Mutations in a minibinder against a Bacteroidota OmpH family protein

The target, an OmpH family outer membrane protein from Bacteroidota: MTNRTMKNLLLTLVLMTSAAPAFTQAKLGHIDRQALMLTLPERKDAEAKMQAFAKTLDDRLKAMGAEYQQKVTDAQAKEATMTNTEKEMAVREIADLEKRISEAQEKAQEDLAKQEEELLRPMVEKTNKAIRDVASENGFTYIFDISTGLVLYHERGEDILPKVKAKLGIQ

The starting design, an 85-residue minibinder: MDKKKRREELRKELEEALEQFVEDFEEKFDKNLEFYLKFRKSGGIFSLFNDDDRRMMKELLEPSWDFIKNSPPRQLLAKLLYDDD

This is the structural model for those sequences.
Amino acid sequence: MTNRTMKNLLLTLVLMTSAAPAFTQAKLGHIDRQALMLTLPERKDAEAKMQAFAKTLDDRLKAMGAEYQQKVTDAQAKEATMTNTEKEMAVREIADLEKRISEAQEKAQEDLAKQEEELLRPMVEKTNKAIRDVASENGFTYIFDISTGLVLYHERGEDILPKVKAKLGIQ
Amino acid sequence: MDKKKRREELRKELEEALEQFVEDFEEKFDKNLEFYLKFRKSGGIFSLFNDDDRRMMKELLEPSWDFIKNSPPRQLLAKLLYDDD
Repeated sequence: MTNRTMKNLLLTLVLMTSAAPAFTQAKLGHIDRQALMLTLPERKDAEAKMQAFAKTLDDRLKAMGAEYQQKVTDAQAKEATMTNTEKEMAVREIADLEKRISEAQEKAQEDLAKQEEELLRPMVEKTNKAIRDVASENGFTYIFDISTGLVLYHERGEDILPKVKAKLGIQ
Repeated sequence: MDKKKRREELRKELEEALEQFVEDFEEKFDKNLEFYLKFRKSGGIFSLFNDDDRRMMKELLEPSWDFIKNSPPRQLLAKLLYDDD
């Protein structure tokens, strides 16, 4: 009994001392995310859609400028025969159009930002998934984005850009 | 005769101000939009990660509020419409 208890205690002690914590070494990789985004085949289509959308906004704003010009010109051409009520309406309509033009300019800026975000979102999601898949398949614990400038040294680390491009079918 | 000459001068001044307004308005939009699209084409549509680029886009498309607020065509038109002696 006592010798078995001593032997079991020594085995327990050996097992506890031999089971020192295993520290898994971190496998660190990096990627220039901006460079990756520029290589996506969807980029050209997104740029074309952005250009077409921007052109639509530009055409709409120019049409409002043409309307402004027409209203001023029409009032000038009719001024000699206008009643006081018609003069007041003309000046008010022109002032209201000036306000609408200003509001449309501000909205165009917002709409450009929204359109860019909507076009970029699926590309960001696709590249995020590809990065995660490469990391999981190759045992990386961390992947750092070097395009931000926050990673000061990475030349001895593994650049996963070729693997991520291969995952996405990009040459 | 004085009145006719004054009104003719106002009409000419209004036409010039309107032409200048339309030219300035369209040129500002064209230049800012073309510059934005060129800048974004060199890598800019991927700028969701860079707040400085969003700020720059807002500045590039900023309307000329001073010109619109001080609308010479509307002011000159009002002078023509309400011309009293």

The site is long and largely helical. The binder's first helix runs along the target from Glu79 past Tyr68 and Leu61 to Met50, its loops reach the stretch from Glu98 to Val124, and its third helix sits against Ala75, Glu79 and Ile94. All structures and effects on binding described here come from computation, and none has been measured.

Round 1 tries F29S, in the binder's first helix, and predicted binding is about the same. Phe29 packs against the target's Leu61 and Gln105, whereas serine hydrogen-bonds to the target's Asp58. The polar contact may offset the lost packing. The starting design stays in place.

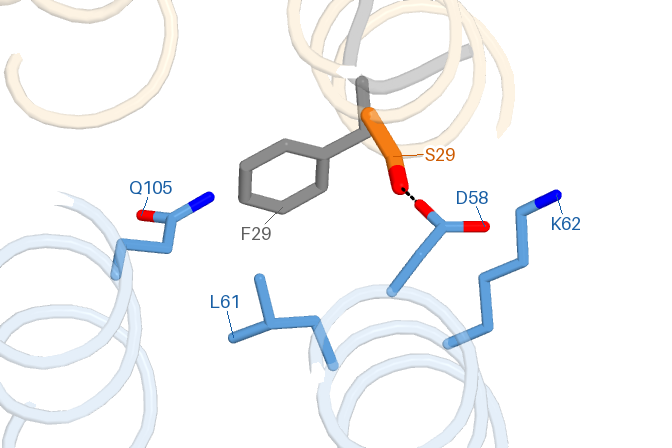
F29S near the target's Asp58, Leu61, Lys62 and Gln105, with the old side chain gray, the new one orange and target residues blue. In every panel, a dashed line is a polar contact in that particular model; only those that persist from model to model count as bonds in the text.

Round 2 makes L77D in the third helix, and predicted binding is far weaker. Leu77 rests on the target's Ala75, but the aspartate variant cannot be placed with confidence, so its contacts are unknown. Losing a large nonpolar side chain is a plausible cause. The mutation is dropped.

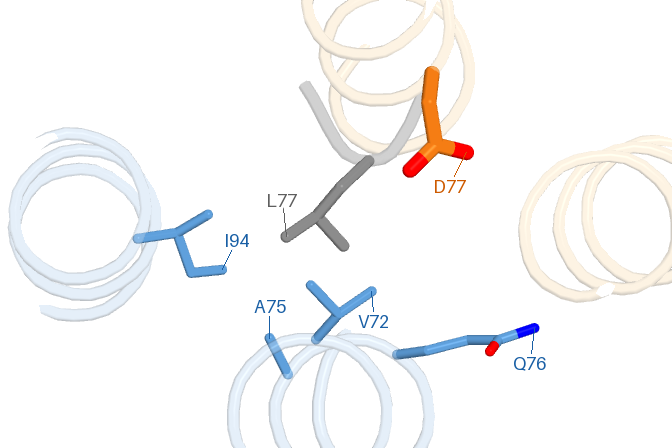
L77D laid onto the earlier design's pose, with the target's Val72, Ala75, Gln76 and Ile94.

In round 3, L37A leaves predicted binding essentially unchanged. The binder's Leu37, in the first helix, lies against the target's Gln51, while alanine keeps no steady contact. That packing appears dispensable in this design, but removing it gains nothing, so leucine stays.

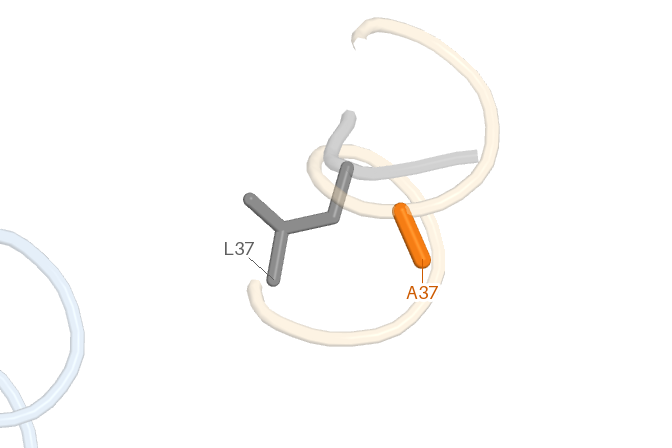
L37A, with the old binder laid onto the new pose and no target residue close enough to be drawn.

Round 4 brings E26M, and predicted binding is stronger. Glu26, in the first helix, only grazes the target's Lys62. Methionine settles onto the target's Gly65 and Ala66, whose minimal side chains leave room on the helix surface. A flexible nonpolar chain probably covers that patch better than a carboxylate can. This becomes the best design so far.

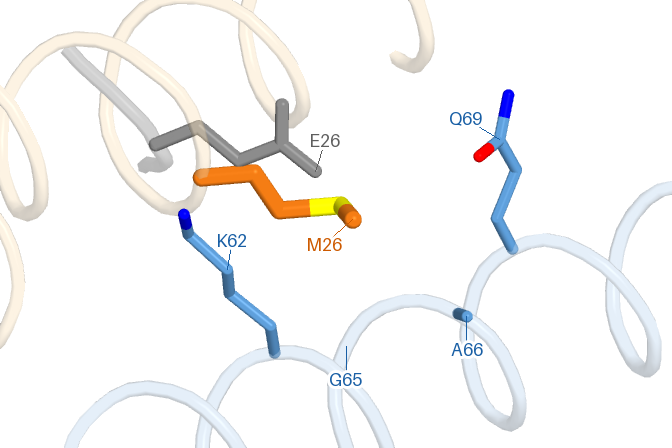
E26M with the target's Lys62, Gly65, Ala66 and Gln69.

With L77A in round 5, predicted binding is much weaker. Leucine's contact with the target's Ala75 again gives way to an uncertain pose. Alanine is uncharged and favors helices, so charge alone cannot explain both results at this position. Leucine's nonpolar bulk seems to matter, perhaps for seating the third helix, and it is retained.

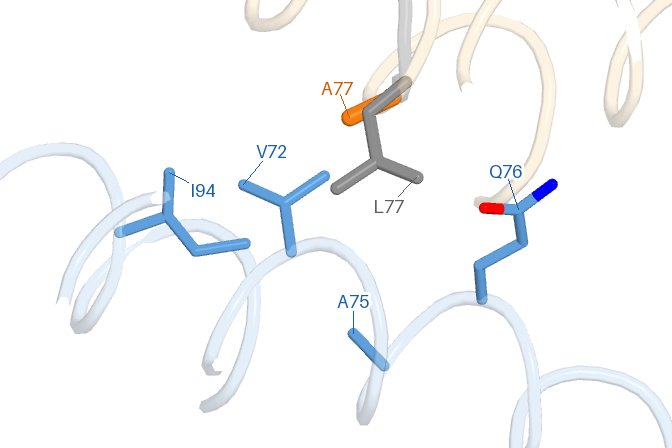
L77A with the target's Val72, Ala75, Gln76 and Ile94.

Round 6 combines R40F and E62H, and the pair strengthens predicted binding. Arg40, late in the first helix, forms a salt bridge with the target's Glu116. Phenylalanine instead packs among the target's Arg43, Ala46, Glu47, Met50, Glu116 and Leu120, with a backbone hydrogen bond to Arg43. In the binder's loop, Glu62 has no steady partner, whereas histidine lies against the target's Gln109. An aromatic ring filling a partly nonpolar hollow is an attractive explanation, but neither mutation is tested alone, so the credit belongs to the pair. Both are carried forward.

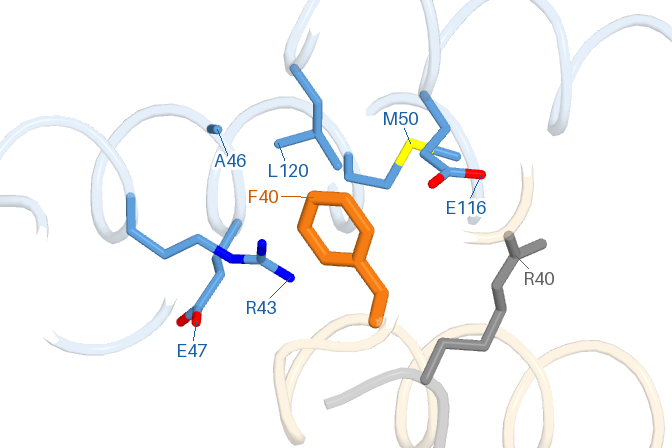
R40F, with the old binder laid onto the new pose, among the target's Arg43, Ala46, Glu47, Met50, Glu116 and Leu120.

Round 7 pairs two loop mutations, I45R and I68R, with little effect on predicted binding. Ile45 touches the target's Arg33, Met37, Leu120 and Val124; arginine keeps only Leu120 and brings its positive charge near Arg33. The binder's Ile68 lies on the target's Ile101 and Ser102, and arginine there keeps Ser102 while forming a salt bridge with Glu106. Gains and losses may cancel. Neither mutation is kept.

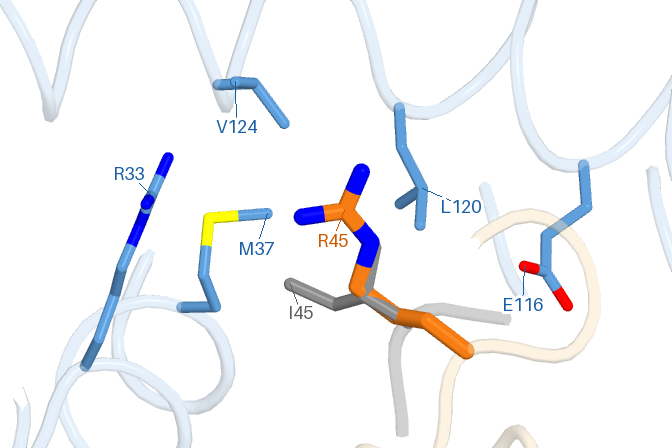
I45R with the target's Arg33, Met37, Glu116, Leu120 and Val124.

Round 8 tests L80A, and predicted binding weakens sharply. Leu80, in the third helix, packs against the target's Glu79, which alanine hardly reaches. The hydrogen bond from the binder's Glu15 to the target's Gln76 also disappears. The penalty is large for so modest a contact, suggesting that leucine also helps hold this end of the binder in position. Leu80 stays.

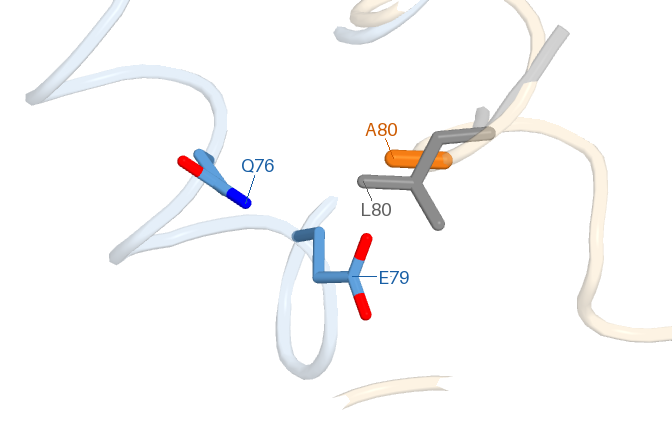
L80A with the target's Gln76 and Glu79.

For V22M in round 9, predicted binding holds level. Val22, in the first helix, already meets the target's Tyr68 and Gln69, and methionine keeps both while extending to Gly65. The extra reach brings no evident benefit, and valine remains.

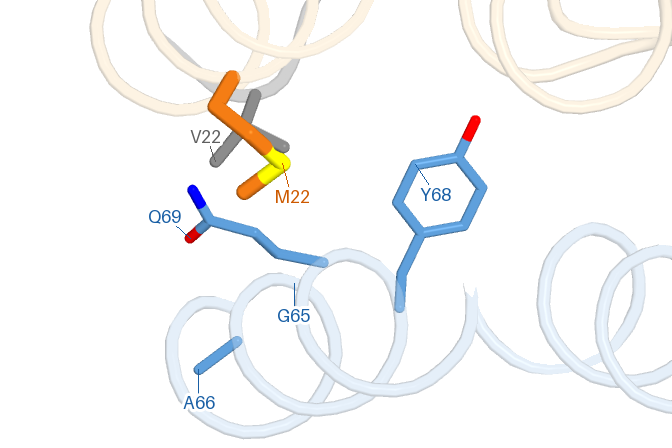
V22M with the target's Gly65, Ala66, Tyr68 and Gln69.

Round 10 introduces F29N, and predicted binding hardly moves. Like phenylalanine, asparagine packs on the target's Leu61, and it adds a hydrogen bond to Gln105. Together with the serine result, this suggests that position 29 accepts either an aromatic ring or a small polar group with a partner nearby. Phe29 is left as it is.

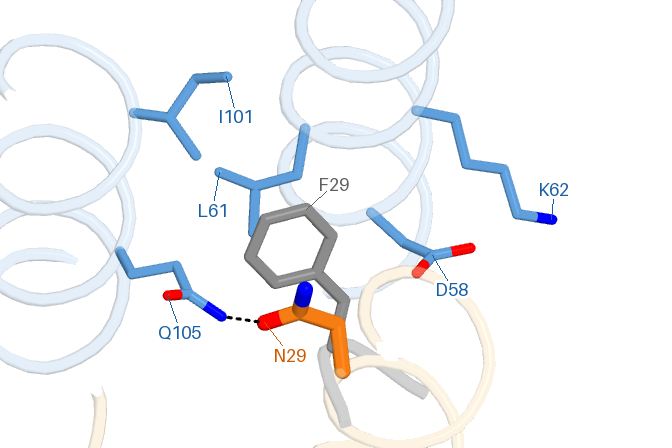
F29N with the target's Asp58, Leu61, Lys62, Ile101 and Gln105.

Round 11 makes F25L, which gives stronger predicted binding. Phe25, in the first helix, lies on the target's Gly65 and Tyr68, while leucine only brushes Gly65, so the local contacts do not explain the gain. Elsewhere, the binder's Phe29 picks up the target's Lys62 and its Phe46 picks up Met37 and Val124, although other contacts are lost. The smaller side chain may let the binder settle differently. F25L joins the best design so far.

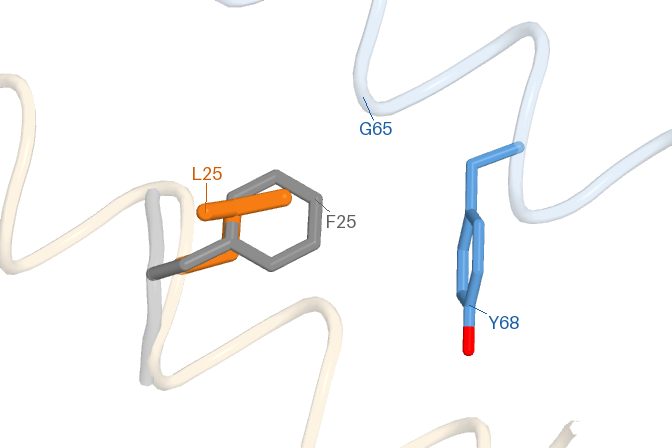
F25L with the target's Gly65 and Tyr68.

In round 12, I68R is tried alone, and predicted binding is weaker. The binder's Ile68 packs against the target's Glu98, Ile101 and Ser102. Arginine gives this up and ends near the target's Lys99, a like charge, without the salt bridge seen in round 7. Lost packing and repulsion could both contribute. The earlier neutral result included I45R and lacked F25L, so the cost may depend on context. Isoleucine is retained.

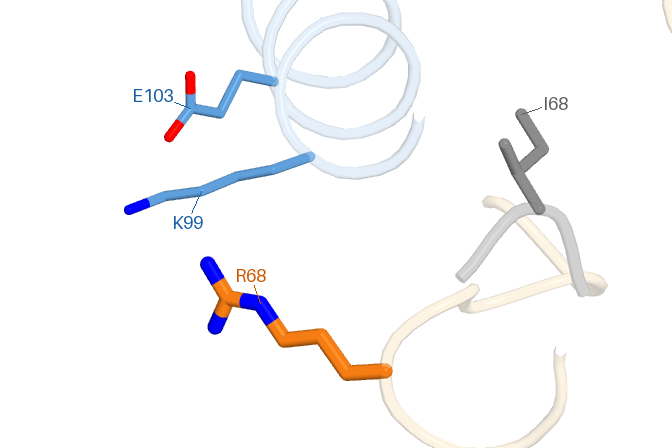
I68R, with the old binder laid onto the new pose, near the target's Lys99 and Glu103.

Round 13 tries L48K, and predicted binding is much the same. Leu48, in a loop, has no steady contact at this stage. Lysine reaches the target's Gln34 and Ser147, with a backbone hydrogen bond to Gln34, but the binder's neighboring Phe49 loses the target's Thr148. The exchange appears even and is not adopted.

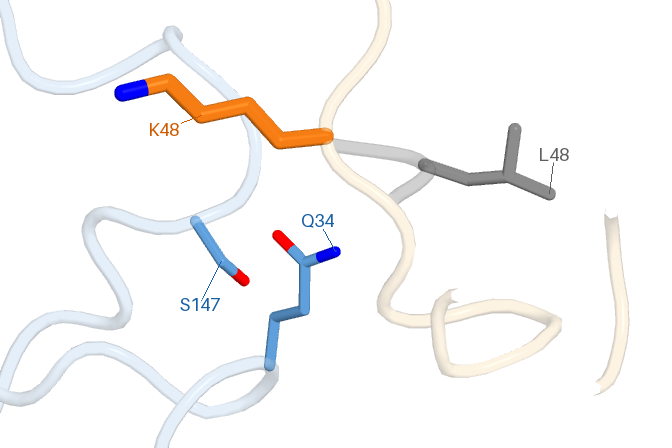
L48K, with the old binder laid onto the new pose, beside the target's Gln34 and Ser147.

K41N, in round 14, makes no real difference to predicted binding. Near the end of the first helix, both lysine and asparagine rest against the target's Glu47. Lys41 forms no salt bridge there, which may be why its charge is not missed. Lysine stays.

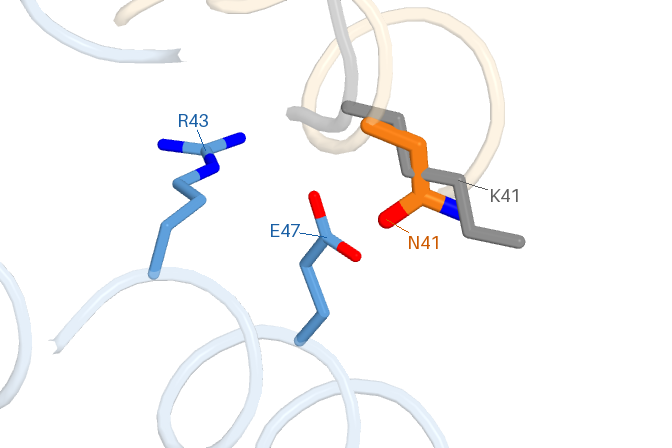
K41N with the target's Arg43 and Glu47.

Round 15 makes R74H in the third helix, and predicted binding is far weaker. Arg74 lies along the target's Val91, Ile94 and Ala95 and both packs against and forms a salt bridge with Glu98. Histidine hydrogen-bonds to Glu98 but loses the salt bridge and Val91. The binder's Asn70 and Ser71 also lose backbone hydrogen bonds to Glu98. Arginine probably suits this spot because it offers both a long chain for packing and a charged tip, whereas histidine is shorter and mostly neutral. Arg74 is kept.

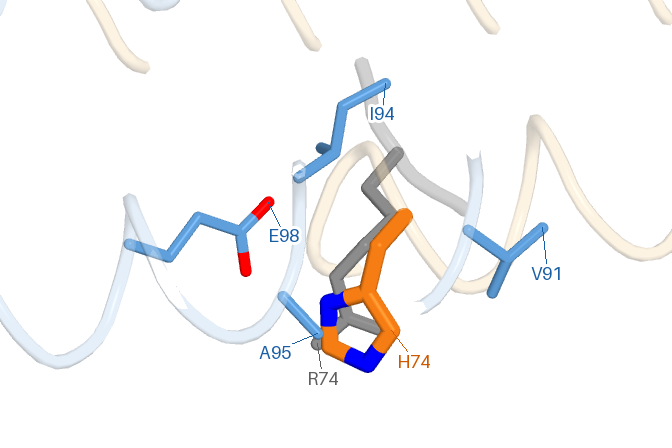
R74H with the target's Val91, Ile94, Ala95 and Glu98.

Round 16 tests M26F, and predicted binding stays about level. Phenylalanine covers the target's Lys62 and Gly65 just as methionine does, suggesting that this patch accepts more than one shape of large nonpolar side chain. Methionine remains.

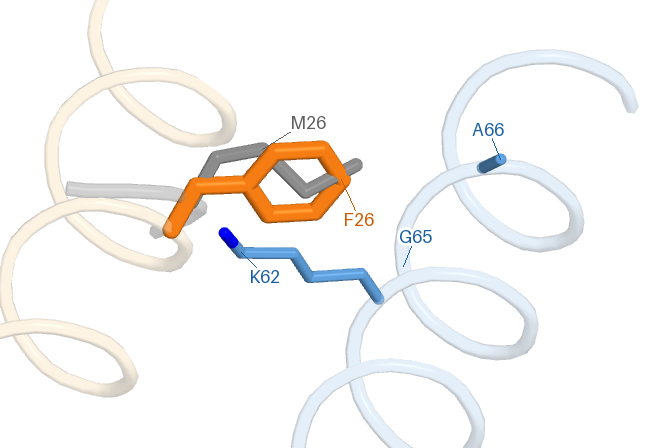
M26F with the target's Lys62, Gly65 and Ala66.

The best design overall is the one from round 11, carrying F25L, E26M, R40F and E62H. Its predicted binding is far stronger than the starting design's, and its interface is modelled with confidence.

Its sequence: MDKKKRREELRKELEEALEQFVEDLMEKFDKNLEFYLKFFKSGGIFSLFNDDDRRMMKELLHPSWDFIKNSPPRQLLAKLLYDDD

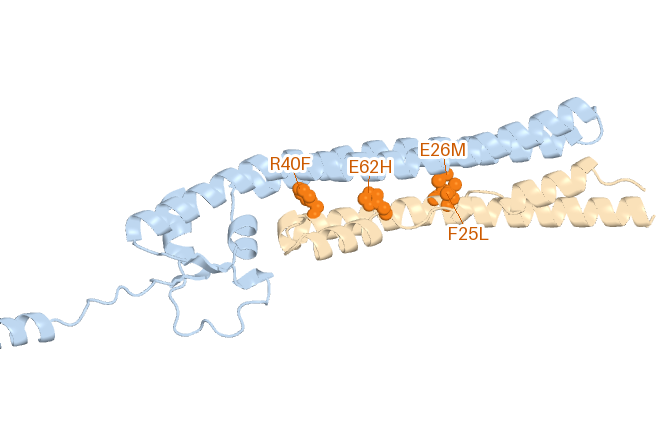
The whole final complex, with the target pale blue, the binder pale orange and the side chains that differ from the start as orange spheres.

The predictions favor, above all, an intact third helix. It needs a long, positive side chain at binder position 74 to cross the target's Val91, Ile94 and Ala95 and pair with Glu98, and leucine-sized nonpolar side chains at 77 and 80 against the target's Ala75 and Glu79. Shortening any of these is predicted to weaken binding greatly.

Elsewhere on the binder, the predictions favor methionine or phenylalanine at 26 over the target's Gly65, leucine rather than phenylalanine at 25, and Phe40 near the target's Met50 and Leu120 in combination with His62 against the target's Gln109. Binder position 68 is best left as isoleucine on the target's Ile101, avoiding a positive charge that can end up beside Lys99. The modelled interface also includes salt bridges from the binder's Arg7 and Arg11 to the target's Glu79 and hydrogen bonds from the binder's Tyr36 around the target's Glu116, though their importance is untested. Binder positions 22, 29, 37, 41 and 48 tolerate the substitutions tried, and an added contact there is not by itself a reason to expect stronger binding.